Client: The target is an NHL repeat-containing protein from unclassified Rotaria.

Target sequence: MDENGSLYVTDYGENEVRRYRRGESQGTVVAGGNGSGNRLDQLSSPAYVFVDRDHSVYVSDWRNHRVMKWVEGAKQGIVVADGQGKGNGLTQLSCPEGVVVDQLGTVYVADRWNDLIMRWPKGATQGSVIVGGNGRGEQSNQLNRPFGLSFDRQGNLYVVDNGNHRVQKFNIDSNT

Starting minibinder: MSIEFIRKIMDLVEDFRDTSDDDVFTGTIEDEEENITYNVLIIKEPDGFNIILLSPDGKEILDTFYFNN

Structure prediction before any mutation:
């Protein structure tokens, strides 16, 4: 059966991500679902989900200040971005919201509280700020409580700049 | 969240996928059981769609979804 055409839904209260194929009434737990906590098989108040071509599920594990990756069928996740506690330093990820992942496995994550977007190359122990981090505001180098992230087909990063009720477009292709 | 509303979300994203070349959809979706009309943002990605459900006044993000193409 073709698994494409499924909807992945975060469940904040049950601390899980469910996948719904058309025709399913209950969905299938694909990440978390083992109570609220910080173990590798747990999530705490998951906020946002991204799914890659291999059906790996990336989830913003909001209360644990981390982004987790669940390979399809795995019983626990892998930490792919770790805030090492709440903060705004290069190794800190405070309020992870929107997450997208490129084909190289680089994780891009919105940090709503710090008004910035971080990039975490595969295997990195710290991220770097690529957008924002210049105070909260409307200037081109500022964000206001960003939430959503997405890539278009041309490699541009769209940021849902929630406090400004706008979607902003950034070219983050490192070769251009 | 009801299964019927989940199906409406899937219908909306599939319609956007099949009828538009735009990268971003903005619009509304009605939860008929609750008689509430939400704002919705759908962003096209290389391998799927990011869906963001907003409060009726557009000021609060309520839920997020990912539809794998």

Consultant: All structures and binding effects here are computed predictions, not measurements.

Client: What do Ile6→Met in the binder's first helix and Ile43→Lys in its second strand do?

Consultant: Predicted binding is much weaker. Met6 keeps target Tyr20 and adds Leu7, but binder Ile3 and Ile9 lose their respective contacts with those residues. Lys43 still rests against target Ser150, which loses its hydrogen bond to binder Glu45. Either mutation could be responsible.

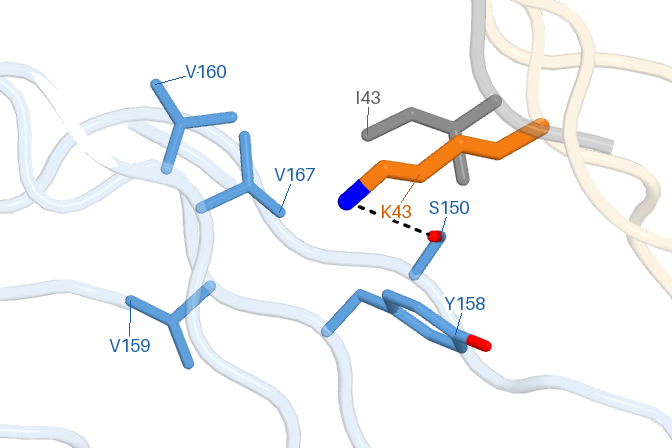
Ile43→Lys near target Ser150 and Val160, with the old side chain gray, the new one orange and target residues blue. These views use one predicted model apiece and draw its polar contacts as dashes; the text follows the consensus of the predictions, so the two can differ.

Client: What about Leu41→Trp in strand two with Thr64→Met in strand four?

Consultant: This variant is inferior to the starting design by the score. Trp41 meets target Val160 and Val167, which leucine only grazed. Met64 stays against target Tyr48 and Phe147 but loses threonine's hydrogen bond to the Ala47 backbone, perhaps outweighing the added packing.

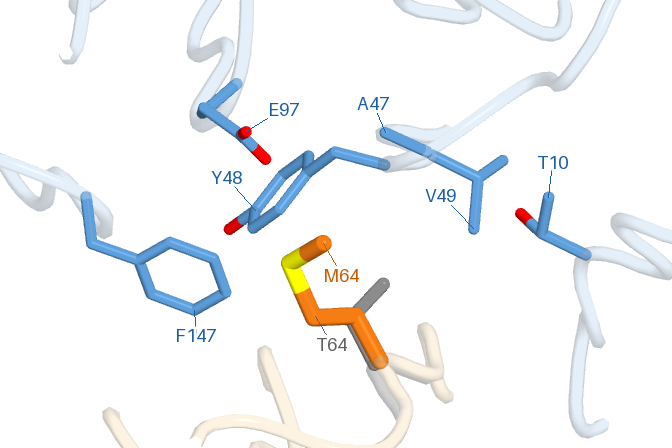
Thr64→Met beside target Ala47, Tyr48 and Phe147.

Client: And Phe65→Tyr with Phe67→Met, both in strand four?

Consultant: The pair is predicted to be neutral, so the starting design stays. Tyr65 covers target Leu7 and Val9 as phenylalanine did. Met67 retains target Gly5 but leaves Ser6 and Leu7, while binder Met1 picks up target Val9.

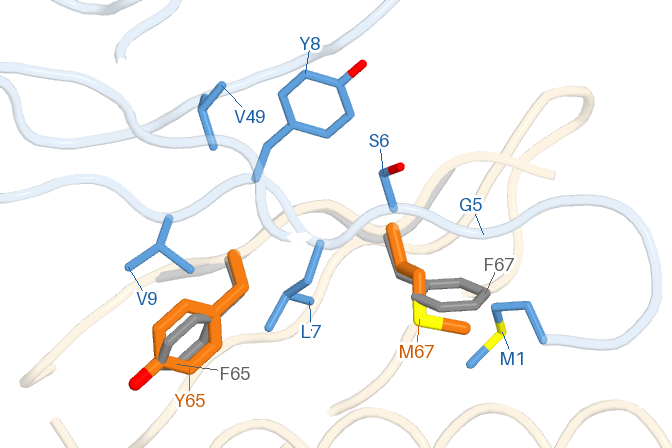
Phe65→Tyr and Phe67→Met along target Gly5 through Val9.

Client: How does Met10→Ala in the helix fare with Tyr66→Trp in strand four?

Consultant: They are expected to reduce affinity sharply. Alanine gives up methionine's packing against target Leu7 and Arg22. Trp66 keeps the backbone pairing with target Tyr8 but loses the Val49 contact and the hydrogen bond to Val51. The two effects cannot be separated.

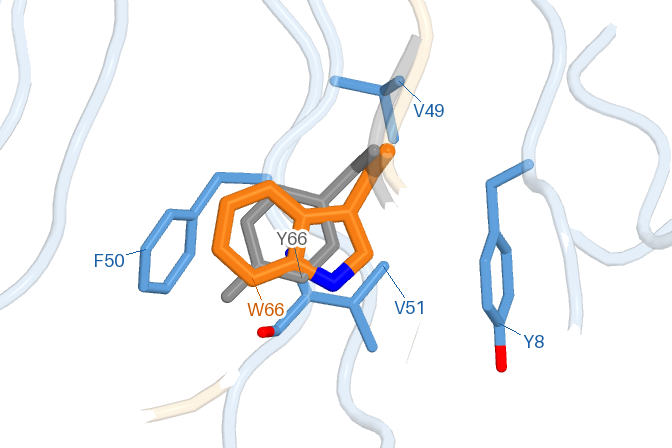
Tyr66→Trp among target Tyr8, Val49, Phe50 and Val51.

Client: What happens with the loop mutations Asp47→Tyr and Asn69→Ser?

Consultant: Predicted binding is stronger, making this the best design so far. Tyr47 gives up aspartate's salt bridge to target Arg53 but still lies against it, as aromatic rings often do with arginine. Position 69 remains peripheral. Binder Lys44 and Thr64 gain backbone hydrogen bonds to target Ser150 and Thr10, respectively, so the benefit may be indirect.

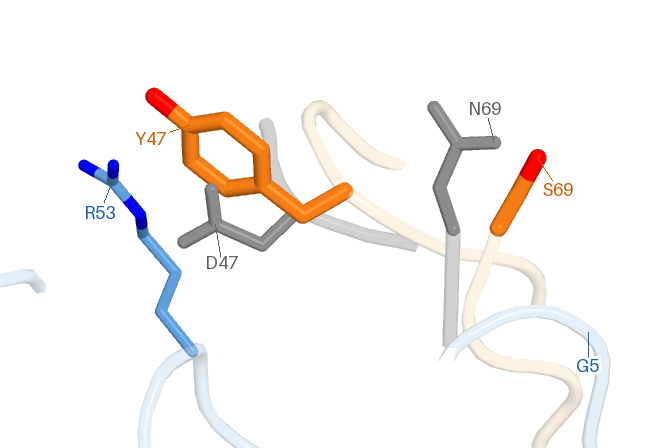
Asp47→Tyr and Asn69→Ser with target Arg53 and Gly5.

Client: Building on that, what does Leu62→Val in strand four do?

Consultant: It is predicted to be tolerated, without a gain, and is not kept. Neither side chain touches the target consistently.

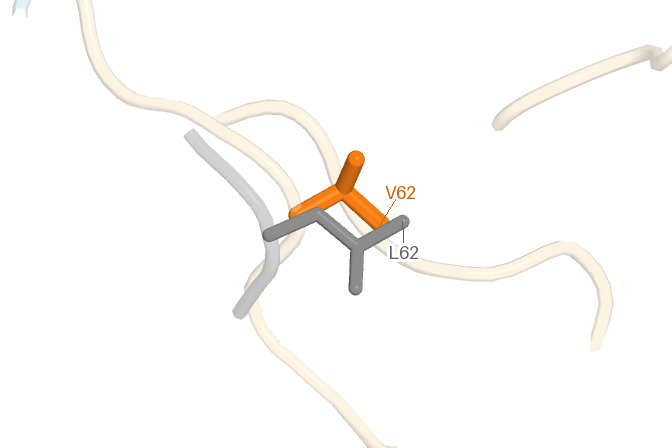
Leu62→Val, with no target residue close enough to draw.

Client: And Tyr66→Ala alone?

Consultant: That is predicted to be damaging. The backbone pairing with target Tyr8 and the Val49 contact survive, but packing against Phe50 and Val51 goes, along with the hydrogen bond to Val51. Tyrosine's ring and hydroxyl apparently supply something backbone pairing cannot.

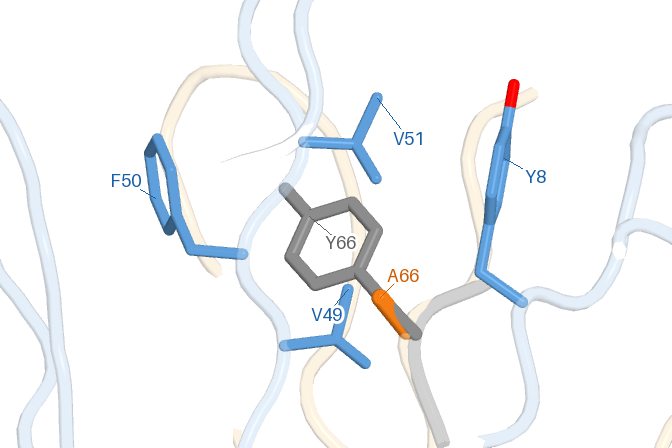
Tyr66→Ala beside target Tyr8, Val49, Phe50 and Val51.

Client: What of Leu54→Ile in strand three with Phe67→His?

Consultant: Weaker binding is predicted. Position 54 has no persistent target contact before or after. His67 keeps target Gly5 and Leu7 but loses Ser6. Its more polar ring may suit that surface less, though an effect of Ile54 on the fold remains possible.

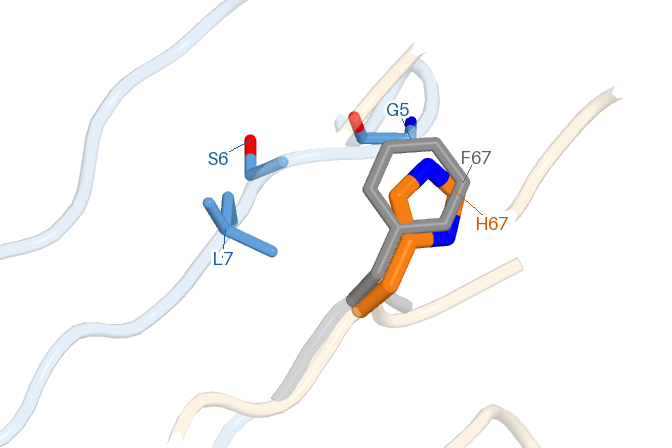
Phe67→His against target Gly5, Ser6 and Leu7.

Client: How about Phe67→Ile by itself?

Consultant: It is predicted to be strongly deleterious. Ile67 also loses target Ser6, and binder Ile3, Ile9 and Ile52 part from target Tyr20, Leu7 and Phe147, respectively. Since flexible methionine was tolerated in a pair, isoleucine's branching near the backbone may be what unsettles the wider interface.

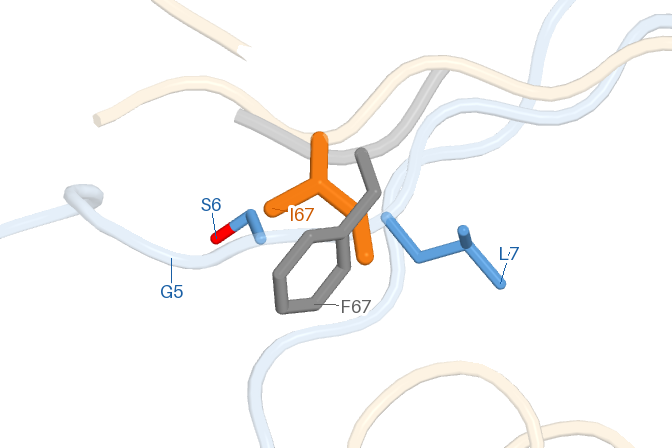
Phe67→Ile against target Gly5, Ser6 and Leu7.

Client: What follows from Asn50→Ala in strand three with Phe65→Asn?

Consultant: Predicted binding is about the same, and neither is carried forward. Ala50 largely withdraws from target Tyr48, while Asn65 still reaches target Leu7 and Val9. Binder Asp63 gains a hydrogen bond to target Thr10, which may compensate. Position 65 seems not to require a ring.

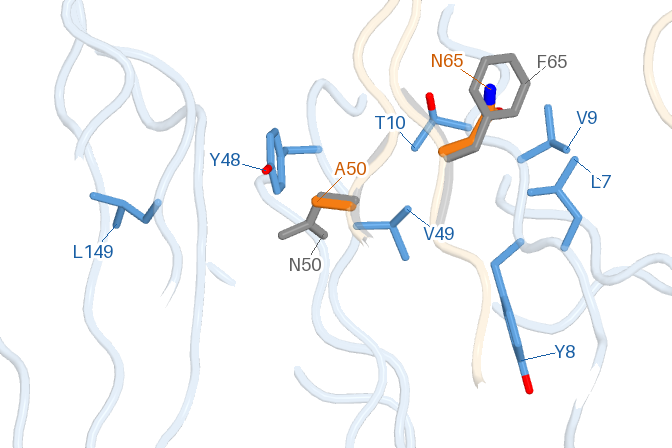
Phe65→Asn and Asn50→Ala near target Leu7, Val9 and Tyr48.

Client: And Asp63→Trp in strand four?

Consultant: This mutation is expected to enhance affinity and joins the best design so far. Aspartate only brushed target Thr10, whereas tryptophan lies against Val9 and Asp11. Covering that surface with a broad ring plausibly outweighs binder Thr64's lost backbone hydrogen bond to target Thr10.

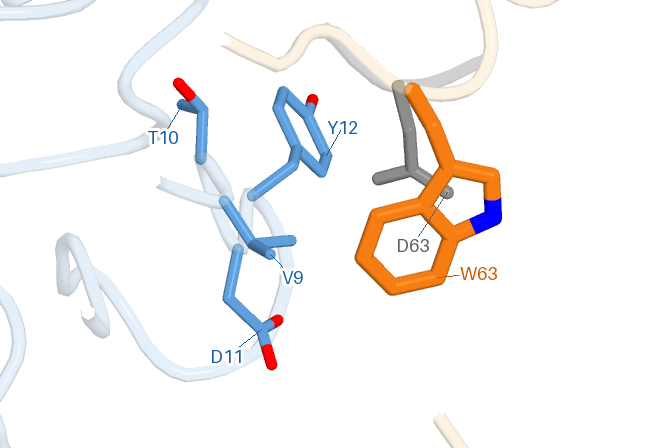
Asp63→Trp beside target Val9, Thr10 and Asp11.

Client: What about Ile6→Val in the helix with Gly58→Glu in a loop?

Consultant: The predicted effect is neutral, so both are set aside. The shorter Val6 holds target Tyr20 but loses Leu7, which Ile6 reaches in the best design so far. Glu58 adds a backbone hydrogen bond to target Asn162, which glycine scarcely touched.

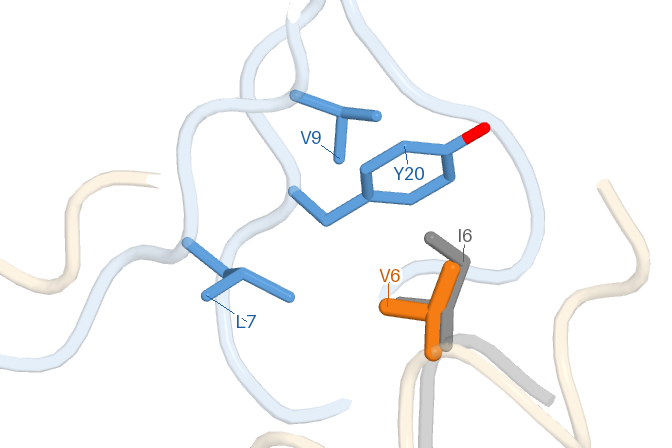
Ile6→Val near target Leu7, Val9 and Tyr20.

Client: How do Ile9→Ala in the helix and Ile61→Phe in a loop compare?

Consultant: The variant is far inferior by the score. Ala9 hardly reaches target Leu7, where isoleucine packed, and Phe61 simply retains target Phe147. Binder Ile52 and Trp63 also lose target Tyr48 and Val9, respectively. A cavity at position 9, crowding at 61, or both could explain it.

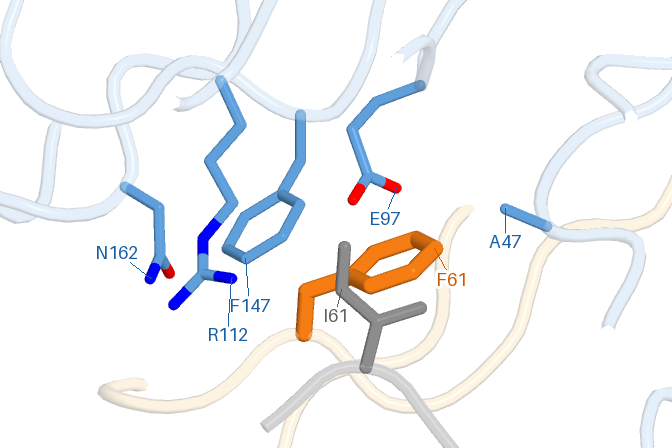
Ile61→Phe near target Arg112, Phe147 and Asn162.

Client: And Asp23→Phe in a loop with Tyr66→Pro?

Consultant: Together they are predicted to be severely damaging. The complex is too uncertain to read new contacts from. Asp23 only skimmed target Tyr158, whereas Tyr66 paired with the backbone of target Tyr8. Proline lacks an amide hydrogen and distorts strands, making it the likelier cause, though it is not isolated.

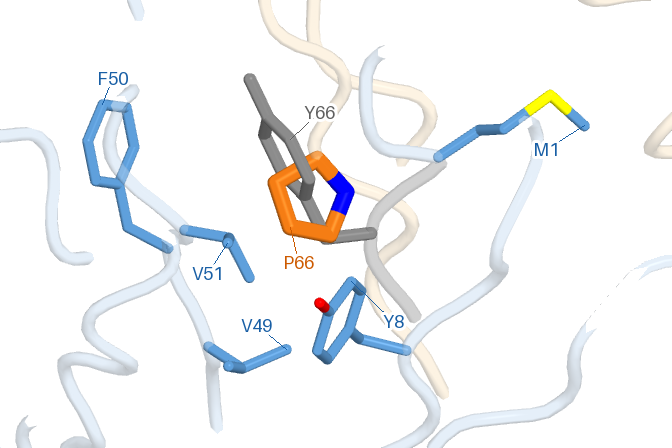
Tyr66→Pro with target Tyr8, Val49, Phe50 and Val51.

Client: What do the adjacent loop mutations Glu45→Asp and Pro46→Arg do?

Consultant: They are predicted to be advantageous, and both enter the best design so far. Asp45 sheds glutamate's packing on target Phe50 and Ser150, keeps the Ser150 hydrogen bond and adds one to the Phe151 backbone. Arg46 packs and pairs backbones with target Phe151, which proline only grazed, and binder Tyr47 gains target Phe50 and Asp52. The new backbone amide hydrogen may matter more than arginine's charge, but neither mutation can take sole credit.

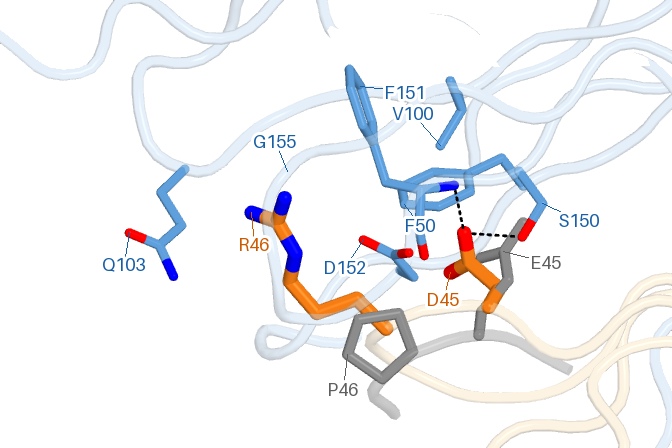
Glu45→Asp and Pro46→Arg near target Phe50, Ser150 and Phe151.

Client: What about Lys44→Tyr in strand two with Phe67→Leu?

Consultant: Expect this pair to reduce affinity. Tyr44 leans on target Arg153 but loses the backbone hydrogen bond to Ser150, and Leu67 loses target Gly5. Binder Asp45 and Arg46 also lose their hydrogen bonds to target Phe151. A new salt bridge from binder Asp23 to target Arg153 apparently does not compensate.

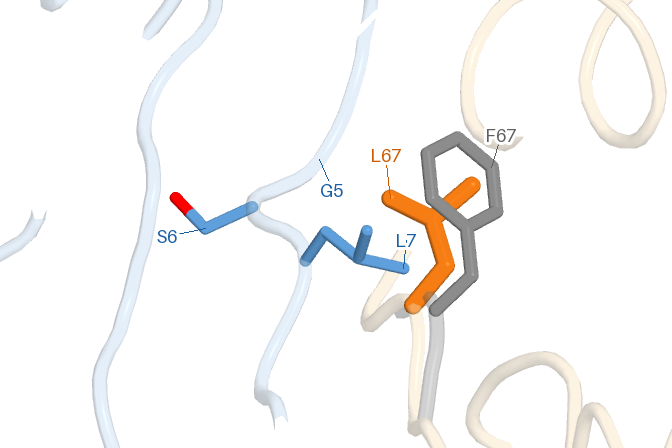
Phe67→Leu against target Gly5, Ser6 and Leu7.

Client: Which design is best overall?

Consultant: The one carrying Glu45→Asp, Pro46→Arg, Asp47→Tyr, Asp63→Trp and Asn69→Ser. It is far superior to the start by the score, with a confidently predicted interface.

Its sequence: MSIEFIRKIMDLVEDFRDTSDDDVFTGTIEDEEENITYNVLIIKDRYGFNIILLSPDGKEILWTFYFNS

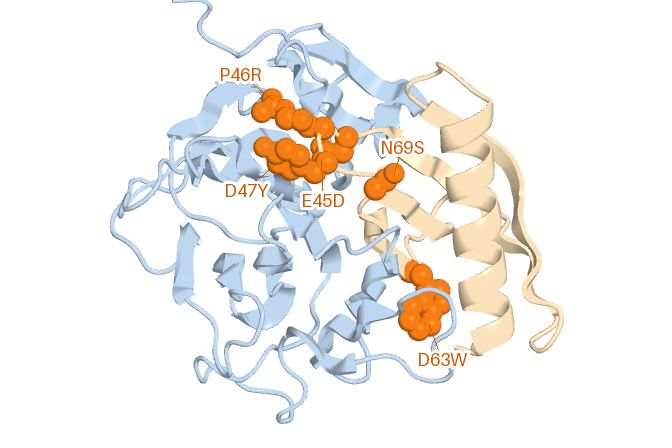
The whole final complex, with the target pale blue, the binder pale orange and the mutated side chains as orange spheres.

Client: What does this target want from a binder?

Consultant: The predictions favor a strand whose Thr64, Tyr66 and Asn68 pair with the backbone of target Thr10, Tyr8 and Ser6. Along it, they favor tryptophan at 63 over target Val9, threonine at 64 bonding to target Ala47, tyrosine at 66 against target Val49 through Val51, and phenylalanine at 67 over target Gly5 through Leu7.

Evidence elsewhere comes from paired mutations. It favors hydrophobic Ile9 and Met10 on target Leu7, and a loop of Asp45, Arg46 and Tyr47 that hydrogen-bonds to target Ser150 and Phe151 and sets a ring against Arg53. Binder positions 50, 58, 62 and 65 look more forgiving.

The predictions argue against alanine at 66 and isoleucine at 67 and, less directly, against proline in the pairing strand, lysine at 43 and trimming helix positions 9 or 10 to alanine.